# Mutating an antibody Fv against a DUF4015 domain-containing protein

The starting design was an antibody Fv modelled with its CDR-H3 loop against a mostly helical surface. The target was a DUF4015 domain-containing protein from a marine sediment metagenome, possibly just one domain of it.

Target: MNSPDWYSPDSIDYSSSQIIWLMPHLQDIKTGFWPPRHSEVGYSGSSKGRVINKEAKFTKPCIVAAELEVKIEKQGLDGILLEYIYSNPQNYYENVQHVANALRVPTDEIFQRMRKTLERMTQ

Starting design: VH: EVQLVESGGGLVQPGGSLRLSCAASGFTLSDYAMHWVRQAPGKGLEWVAYIRLKGSGTSYADSVKGRFTISADTSKNTAYLQMNSLRAEDTAVYYCARQDDLLFLPFDYWGQGTLVTVSS VL: DIQMTQSPSSLSASVGDRVTITCRASQSNIYTLAWYQQKPGKAPKLLIYSASTLQSGVPSRFSGSRSGTDFTLTISSLQPEDFATYYCQQMNFSSPRWTFGQGTKVEIK

Modelled complex:
Amino acid sequence: MNSPDWYSPDSIDYSSSQIIWLMPHLQDIKTGFWPPRHSEVGYSGSSKGRVINKEAKFTKPCIVAAELEVKIEKQGLDGILLEYIYSNPQNYYENVQHVANALRVPTDEIFQRMRKTLERMTQ
Amino acid sequence: EVQLVESGGGLVQPGGSLRLSCAASGFTLSDYAMHWVRQAPGKGLEWVAYIRLKGSGTSYADSVKGRFTISADTSKNTAYLQMNSLRAEDTAVYYCARQDDLLFLPFDYWGQGTLVTVSS
Amino acid sequence: DIQMTQSPSSLSASVGDRVTITCRASQSNIYTLAWYQQKPGKAPKLLIYSASTLQSGVPSRFSGSRSGTDFTLTISSLQPEDFATYYCQQMNFSSPRWTFGQGTKVEIK
Repeated sequence: MNSPDWYSPDSIDYSSSQIIWLMPHLQDIKTGFWPPRHSEVGYSGSSKGRVINKEAKFTKPCIVAAELEVKIEKQGLDGILLEYIYSNPQNYYENVQHVANALRVPTDEIFQRMRKTLERMTQ
Repeated sequence: EVQLVESGGGLVQPGGSLRLSCAASGFTLSDYAMHWVRQAPGKGLEWVAYIRLKGSGTSYADSVKGRFTISADTSKNTAYLQMNSLRAEDTAVYYCARQDDLLFLPFDYWGQGTLVTVSS
Repeated sequence: DIQMTQSPSSLSASVGDRVTITCRASQSNIYTLAWYQQKPGKAPKLLIYSASTLQSGVPSRFSGSRSGTDFTLTISSLQPEDFATYYCQQMNFSSPRWTFGQGTKVEIK
């Protein structure tokens, strides 16, 4: 089991790795759904389903989502590009190429922009 | 001029322990993922472990889980691999490698390797 | 686990030959692949990332391509310094995230 594949809501301090990990899940965590640990697929259903915990833990995901959205908004276009590029990791290189083509720049420039954007988002 | 220098390899008996070091220069260790990759004599490359200090953790190949521990010391800009309960099949050259994992890039810099021999 | 199968496991070629090495991923959920060159007694050297992008300083005779789960490294005109072992490496978001092919040794004919 690989530890970097999952973060608990209470462990979020918005490091660059955590920001990247959050991006594919942002729409779900906005509704209070936190991704299950990868070994927990049988506990409360699929990653699409949301189960209200009796301990009322859903407000922490919504707070994390709101804080992340503020960080994205502060970056302007670079935040939009970062959210697009990292929203579906299986398409990462395709998304980078699409952005590079749209902006008419080499992919290396997109990599540099994303690294700088992540650094700014961590404060 | 990014550089990685491994050290700490040697001859050890089965069941023994070694600690490998990977001294990094030309970049800040905590900004990257650091990996150990091993290569048995005449064989291919096998990923062993990685560490990402900020907002990440550690991960290990199944073949070494519970026996090996990766760590790092940011004040020395050095990564470590503590190898316990060594077996003959752990005999290999051990490389450390750097990954810009935030950009999903592969291992762009490697050290020269350090040989670990586990033999009676 | 995702397996990377390289073919051939070895080949013999002459200077000036066009050489093609293939990696096949056992699953379609990998998102990218890298190619490394390794000479005896040396560490691997990154040649290609993102399946087709040359690393800085790598000669233009090297190229890479992808078709589905099949990845190809091509050396358009083999040079004396290209006799080495070549490894592919896949990356994906599931475990394992870093898997190497078994290698292809390119030998002088």

Numbering is sequential along each chain, and binder residues are marked VH or VL. All structures and outcomes here were computed, and none was measured.

VH Leu102, Leu103, Phe104 and Leu105 lay against a target patch that included Ile20, Tyr86, Tyr92 and Phe111. VH Asp100 formed a salt bridge with target Arg115, while VL Tyr31, Thr32 and Ser50 gathered around target Tyr93.

## VH p.Ser56Trp and p.Phe104Val

VH Ser56 grazed target Pro4, Tyr7 and Ser17, while VH Phe104 packed against target Ile20, Tyr86, Pro89 and Tyr92. Relative to the starting design, this variant was predicted to bind far worse. No reliable pose emerged. Valine may have underfilled the ring's space, or tryptophan may have crowded the edge.

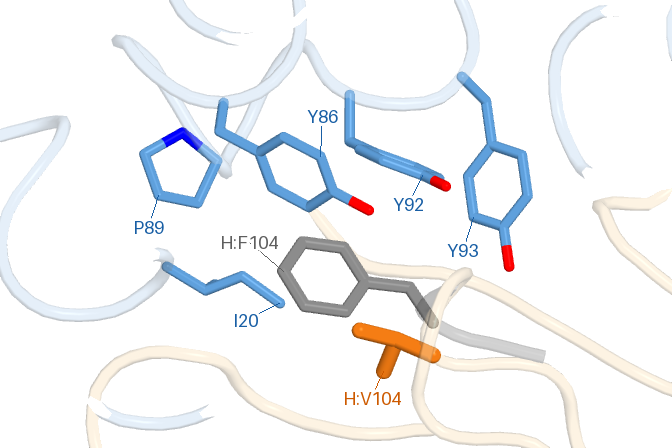
VH p.Phe104Val overlaid on the earlier pose, with the old side chain gray, the new one orange, and target Ile20, Tyr86, Pro89, Tyr92 and Tyr93 blue. These views use one predicted model apiece and draw its polar contacts as dashes; the description keeps to bonds found in a majority of the models.

## VH p.Leu102Tyr with VL p.Thr32Val and p.Phe93Met

VH Leu102 touched target Ser16, Ser17 and Ile20, VL Thr32 met target Tyr93, and VL Phe93 covered target Pro89 and Gln90. The model suggested that these mutations left affinity much lower than before. The Fv could not be placed confidently, perhaps because tyrosine was too bulky for the leucine site.

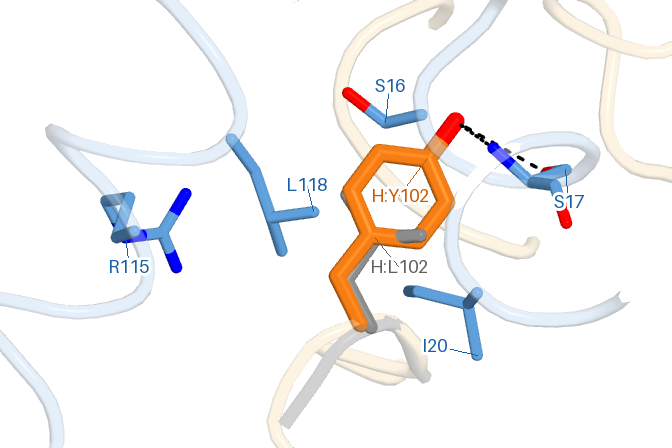
VH p.Leu102Tyr beside target Ser16, Ser17, Ile20, Arg115 and Leu118.

## VH p.Phe104Tyr with VL p.Thr32Tyr

VH Phe104 sat among target Ile20, Tyr86, Pro89 and Tyr92, and VL Thr32 rested on target Tyr93. Predicted binding strength was higher than for the starting design, making this variant the current lead.

VH Tyr104 kept its predecessor's packing except against target Pro89. VL Tyr32 hydrogen-bonded to that proline's backbone and still touched target Tyr93. Preserving an aromatic ring while adding a polar contact plausibly helped, though neither mutation was tested alone.

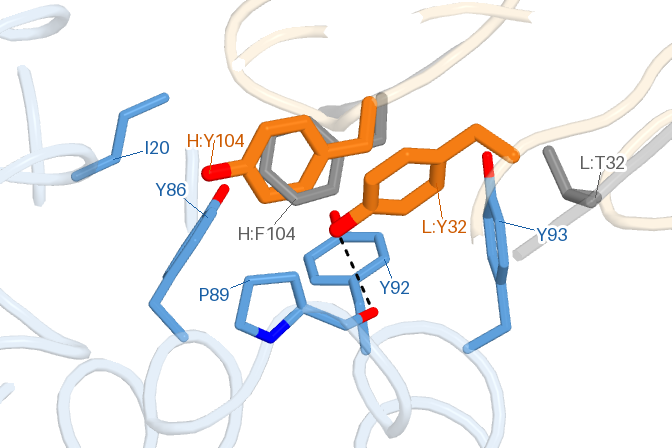
VH p.Phe104Tyr and VL p.Thr32Tyr with target Ile20, Tyr86, Pro89, Tyr92 and Tyr93.

## VH p.Leu103Gly with VL p.Tyr32Thr

VH Leu103 touched target Phe111 and made a backbone hydrogen bond to target Tyr92, while VL Tyr32 engaged target Pro89 and Tyr93. Relative to the current lead, predicted binding was far worse. There was no dependable pose. Glycine probably cost packing and loosened the loop, and the reversion may have added to the loss.

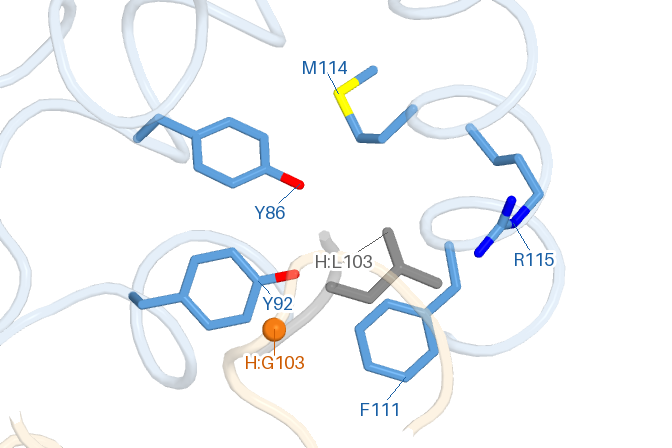
VH p.Leu103Gly on the earlier pose, near target Tyr86, Tyr92 and Phe111.

## VH p.Leu102Arg with VL p.Ser94Arg

VH Leu102 lay against target Ser16, Ser17 and Ile20, whereas VL Ser94 only brushed target Asp5. The model suggested a steep fall in affinity and offered no convincing pose. A positive charge beside target Ile20 and Arg115 could have been unfavorable.

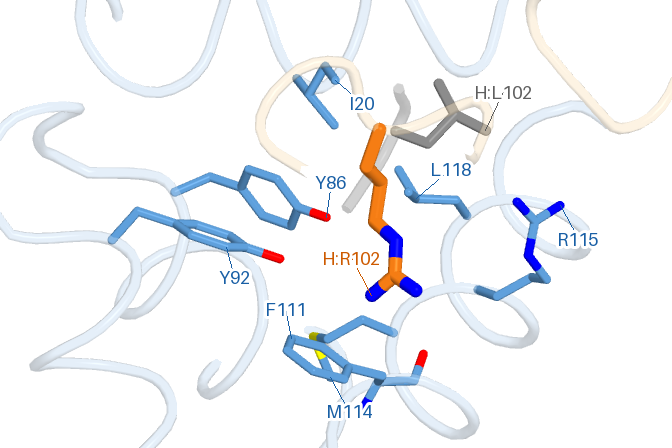
VH p.Leu102Arg on the earlier pose, near target Ile20, Tyr86, Arg115 and Leu118.

## VH p.Leu103Gly and p.Tyr104Leu with VL p.Ser94Ile

The two VH residues together covered target Ile20, Tyr86, Tyr92 and Phe111, and VL Ser94 skimmed target Asp5. Computed binding strength was far below the current lead's. No pose was trustworthy, but removing one side chain and the neighboring ring likely stripped away central packing.

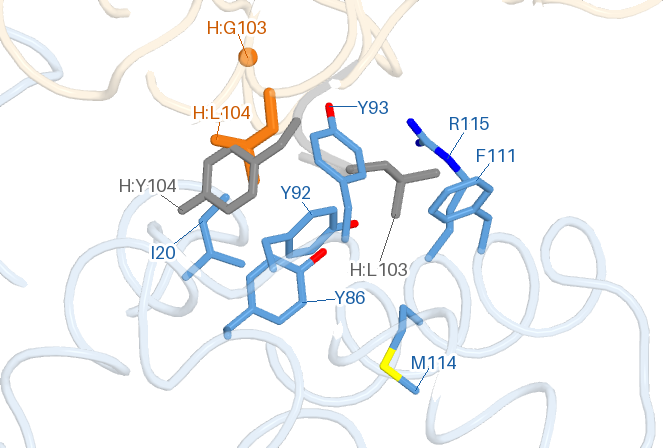
VH p.Tyr104Leu and p.Leu103Gly on the earlier pose, with target Ile20, Tyr86, Tyr92 and Phe111.

## VH p.Gly57Asp and p.Leu103Val with VL p.Ser50Phe

VH Gly57 had no consistent contact, VH Leu103 engaged target Tyr92 and Phe111, and VL Ser50 touched target Tyr93. Relative to the current lead, this variant was predicted to bind better, and all three mutations were carried forward.

VH Asp57 hydrogen-bonded to target Tyr7 and Ser17, VH Val103 preserved leucine's contacts, and VL Phe50 packed against target Tyr92 and Tyr93. The pose shifted: VH Leu102 exchanged target Ser17 for Leu118, and VL Thr53 gained a hydrogen bond to target Tyr93. That tyrosine lost its backbone hydrogen bond with VH Tyr104 and its packing with VL Tyr32. The new polar and aromatic contacts presumably outweighed those losses, although no single mutation could be credited.

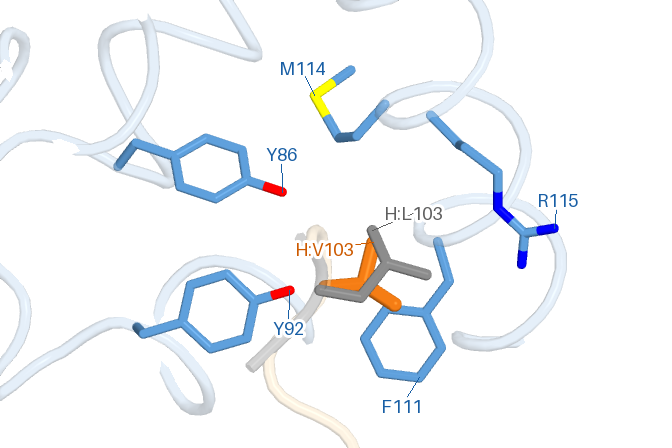
VH p.Leu103Val among target Tyr86, Tyr92, Phe111, Met114 and Arg115.

## VH p.Asp100Tyr with VL p.Tyr31Val

VH Asp100 paired with target Arg115, and VL Tyr31 now leaned on target Pro89. The model suggested that these mutations left affinity much lower. The pose was uncertain, with the loss of the salt bridge and of the VL ring both plausible causes.

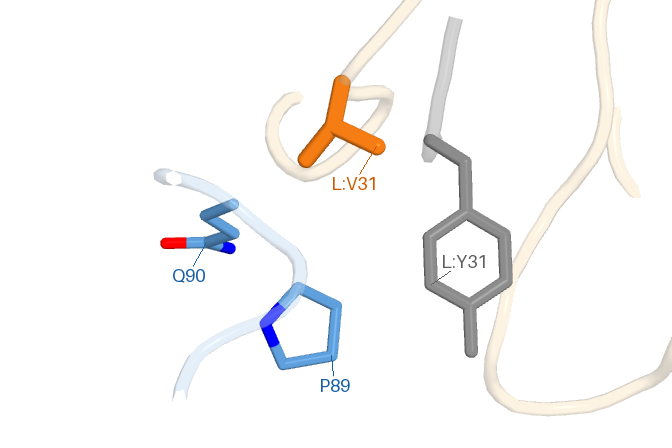
VL p.Tyr31Val on the earlier pose, beside target Pro89 and Gln90.

## VH p.Ser59Leu with VL p.Thr53Leu

VH Ser59 scarcely reached target Ser3, while VL Thr53 hydrogen-bonded to target Tyr93. Modelled binding strength dropped far below the current lead's, without a credible pose. Leucine's side chain cannot hydrogen-bond, which may explain part of the drop.

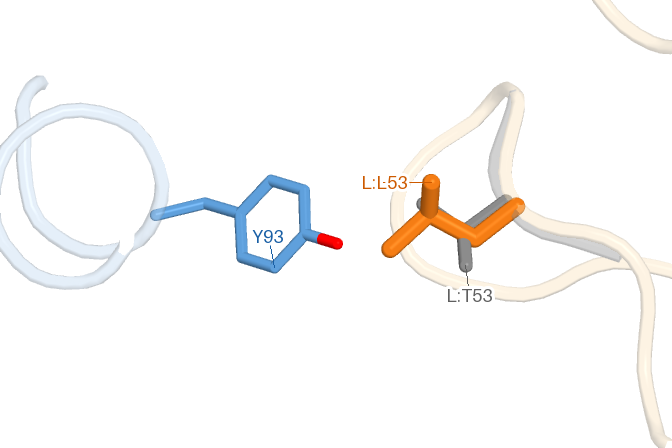
VL p.Thr53Leu on the earlier pose, beside target Tyr93.

## VH p.Val103Tyr with VL p.Thr53Val

VH Val103 contacted target Tyr92 and Phe111, and VL Thr53 bonded to target Tyr93. Against the current lead, this pair was predicted to bind far worse. The model settled on no clear pose. Tyrosine may have overfilled a site that accepted leucine and valine, while VL Val53 kept threonine's shape but lacked its hydroxyl.

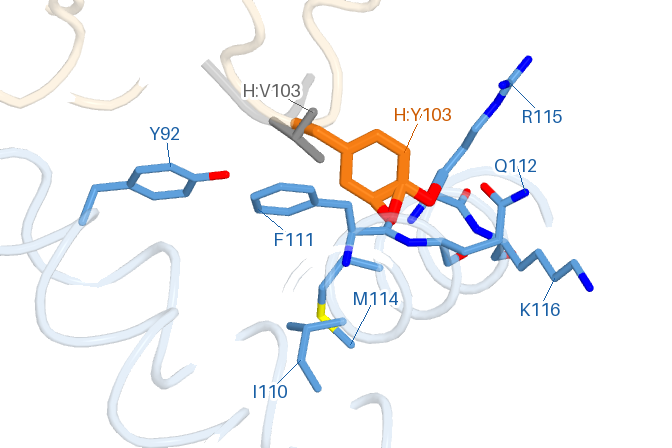
VH p.Val103Tyr near target Tyr92, Phe111, Met114 and Arg115.

## VH p.Leu102Val with VL p.Arg97Lys

VH Leu102 touched target Ser16, Ile20 and Leu118. VL Arg97 hydrogen-bonded to the backbone of target Pro4 and formed a salt bridge with target Asp5. The model suggested sharply reduced affinity, with no reliable placement. Though both mutations were conservative, valine may have lacked leucine's reach, and lysine may have missed arginine's hydrogen-bonding geometry.

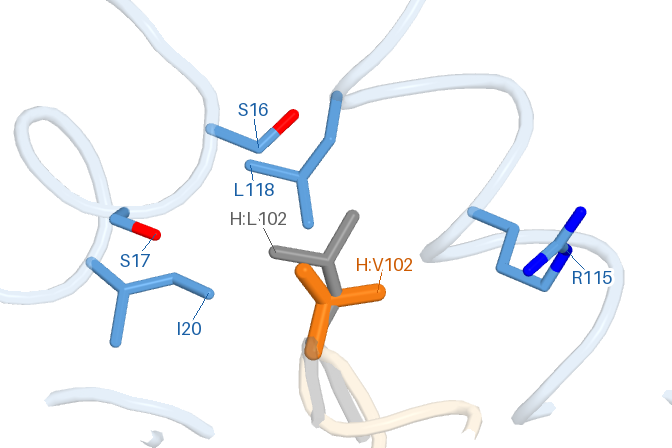
VH p.Leu102Val with target Ser16, Ser17, Ile20, Arg115 and Leu118.

## VH p.Arg52Tyr, p.Tyr104Trp and p.Leu105Phe

VH Arg52 grazed target Ser17, VH Tyr104 nestled against target Ile20, Tyr86 and Tyr92, and VH Leu105 met target Phe111. Expected binding strength was much lower than for the current lead. The pose was unresolved, possibly because two larger neighbors crowded CDR-H3.

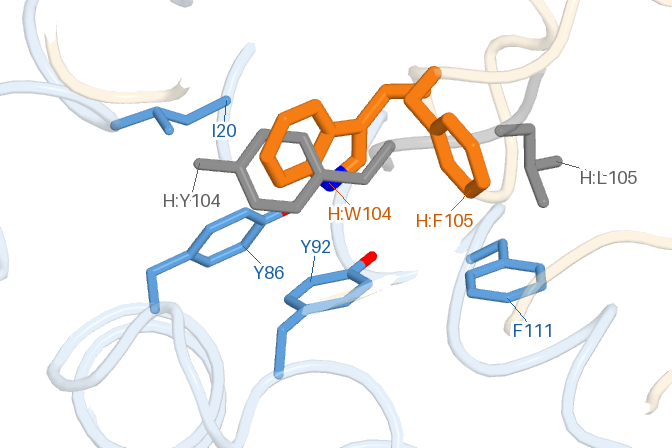
VH p.Tyr104Trp and p.Leu105Phe on the earlier pose, with target Ile20, Tyr86, Tyr92 and Phe111.

## VH p.Leu105Gly with VL p.Phe50Ser and p.Ser94Ile

VH Leu105 touched target Phe111, VL Phe50 covered target Tyr92 and Tyr93, and VL Ser94 now met target His38. Relative to the current lead, predicted binding was far worse. No firm pose remained, and shrinking two hydrophobic side chains probably sacrificed too much packing.

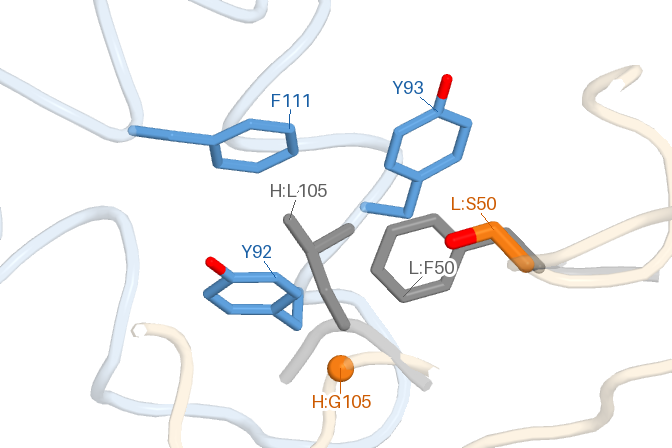
VL p.Phe50Ser and VH p.Leu105Gly on the earlier pose, with target Tyr92, Tyr93 and Phe111.

## VL p.Tyr31Ser and p.Thr53Tyr

VL Tyr31 rested on target Pro89, and VL Thr53 hydrogen-bonded to target Tyr93. The model suggested that this pair left affinity far lower than before.

VL Ser31 made no lasting contact, and VL Tyr53 bonded to and packed against target Gln97. VL Phe50 gained target Phe111, while VH Leu102 lost target Leu118. The new contacts apparently did not repay those given up.

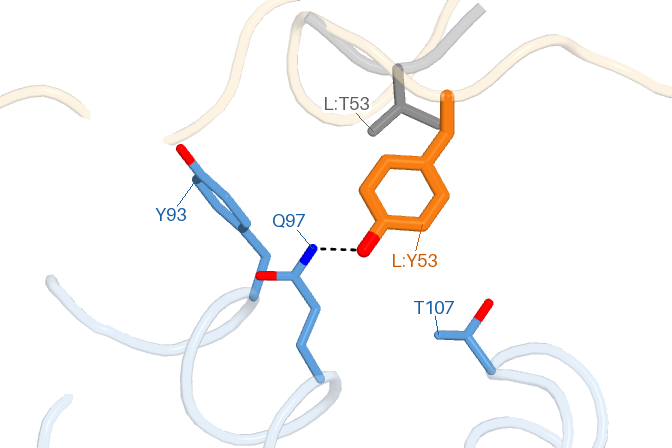
VL p.Thr53Tyr with target Tyr93, Gln97 and Thr107.

## The final design and what this target wants

The best design combined VH p.Gly57Asp, p.Leu103Val and p.Phe104Tyr with VL p.Thr32Tyr and p.Ser50Phe. It was predicted to bind far better than the start, with moderate confidence in its interface.

Final design: VH: EVQLVESGGGLVQPGGSLRLSCAASGFTLSDYAMHWVRQAPGKGLEWVAYIRLKGSDTSYADSVKGRFTISADTSKNTAYLQMNSLRAEDTAVYYCARQDDLVYLPFDYWGQGTLVTVSS VL: DIQMTQSPSSLSASVGDRVTITCRASQSNIYYLAWYQQKPGKAPKLLIYFASTLQSGVPSRFSGSRSGTDFTLTISSLQPEDFATYYCQQMNFSSPRWTFGQGTKVEIK

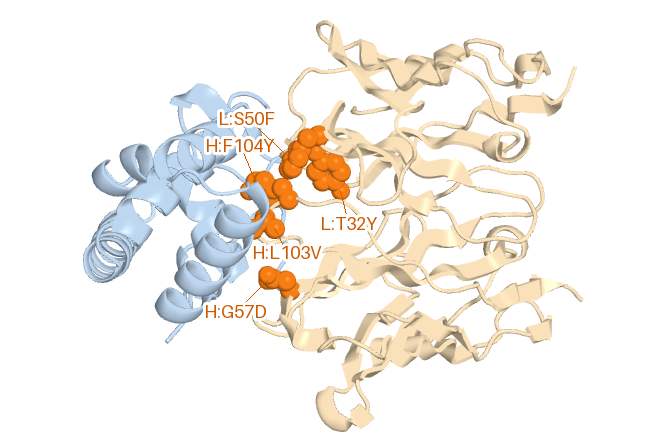
The final complex, with the target pale blue, the binder pale orange and the mutated side chains as orange spheres.

Every variant carried several mutations, so preferences at individual positions remain inferences. The predictions favored a closely fitted CDR-H3 against target Ile20, Tyr86, Tyr92 and Phe111: leucine at VH 102 and 105, valine or leucine at VH 103, and tyrosine or phenylalanine at VH 104. Beside it, they favored aromatic rings at VL 31, 50 and 93, covering target Pro89, Gln90, Tyr92 and Tyr93.

The preferred polar pairings were VH Asp100 with target Arg115, VH Asp57 with target Tyr7 and Ser17, VL Thr53 with target Tyr93, and VL Arg97 with target Pro4 and Asp5. The predictions disfavored variants that put glycine, a positive charge or substantially bulkier side chains into the hydrophobic CDR-H3 stretch, as well as those that replaced VH Asp100, VL Thr53 or VL Arg97.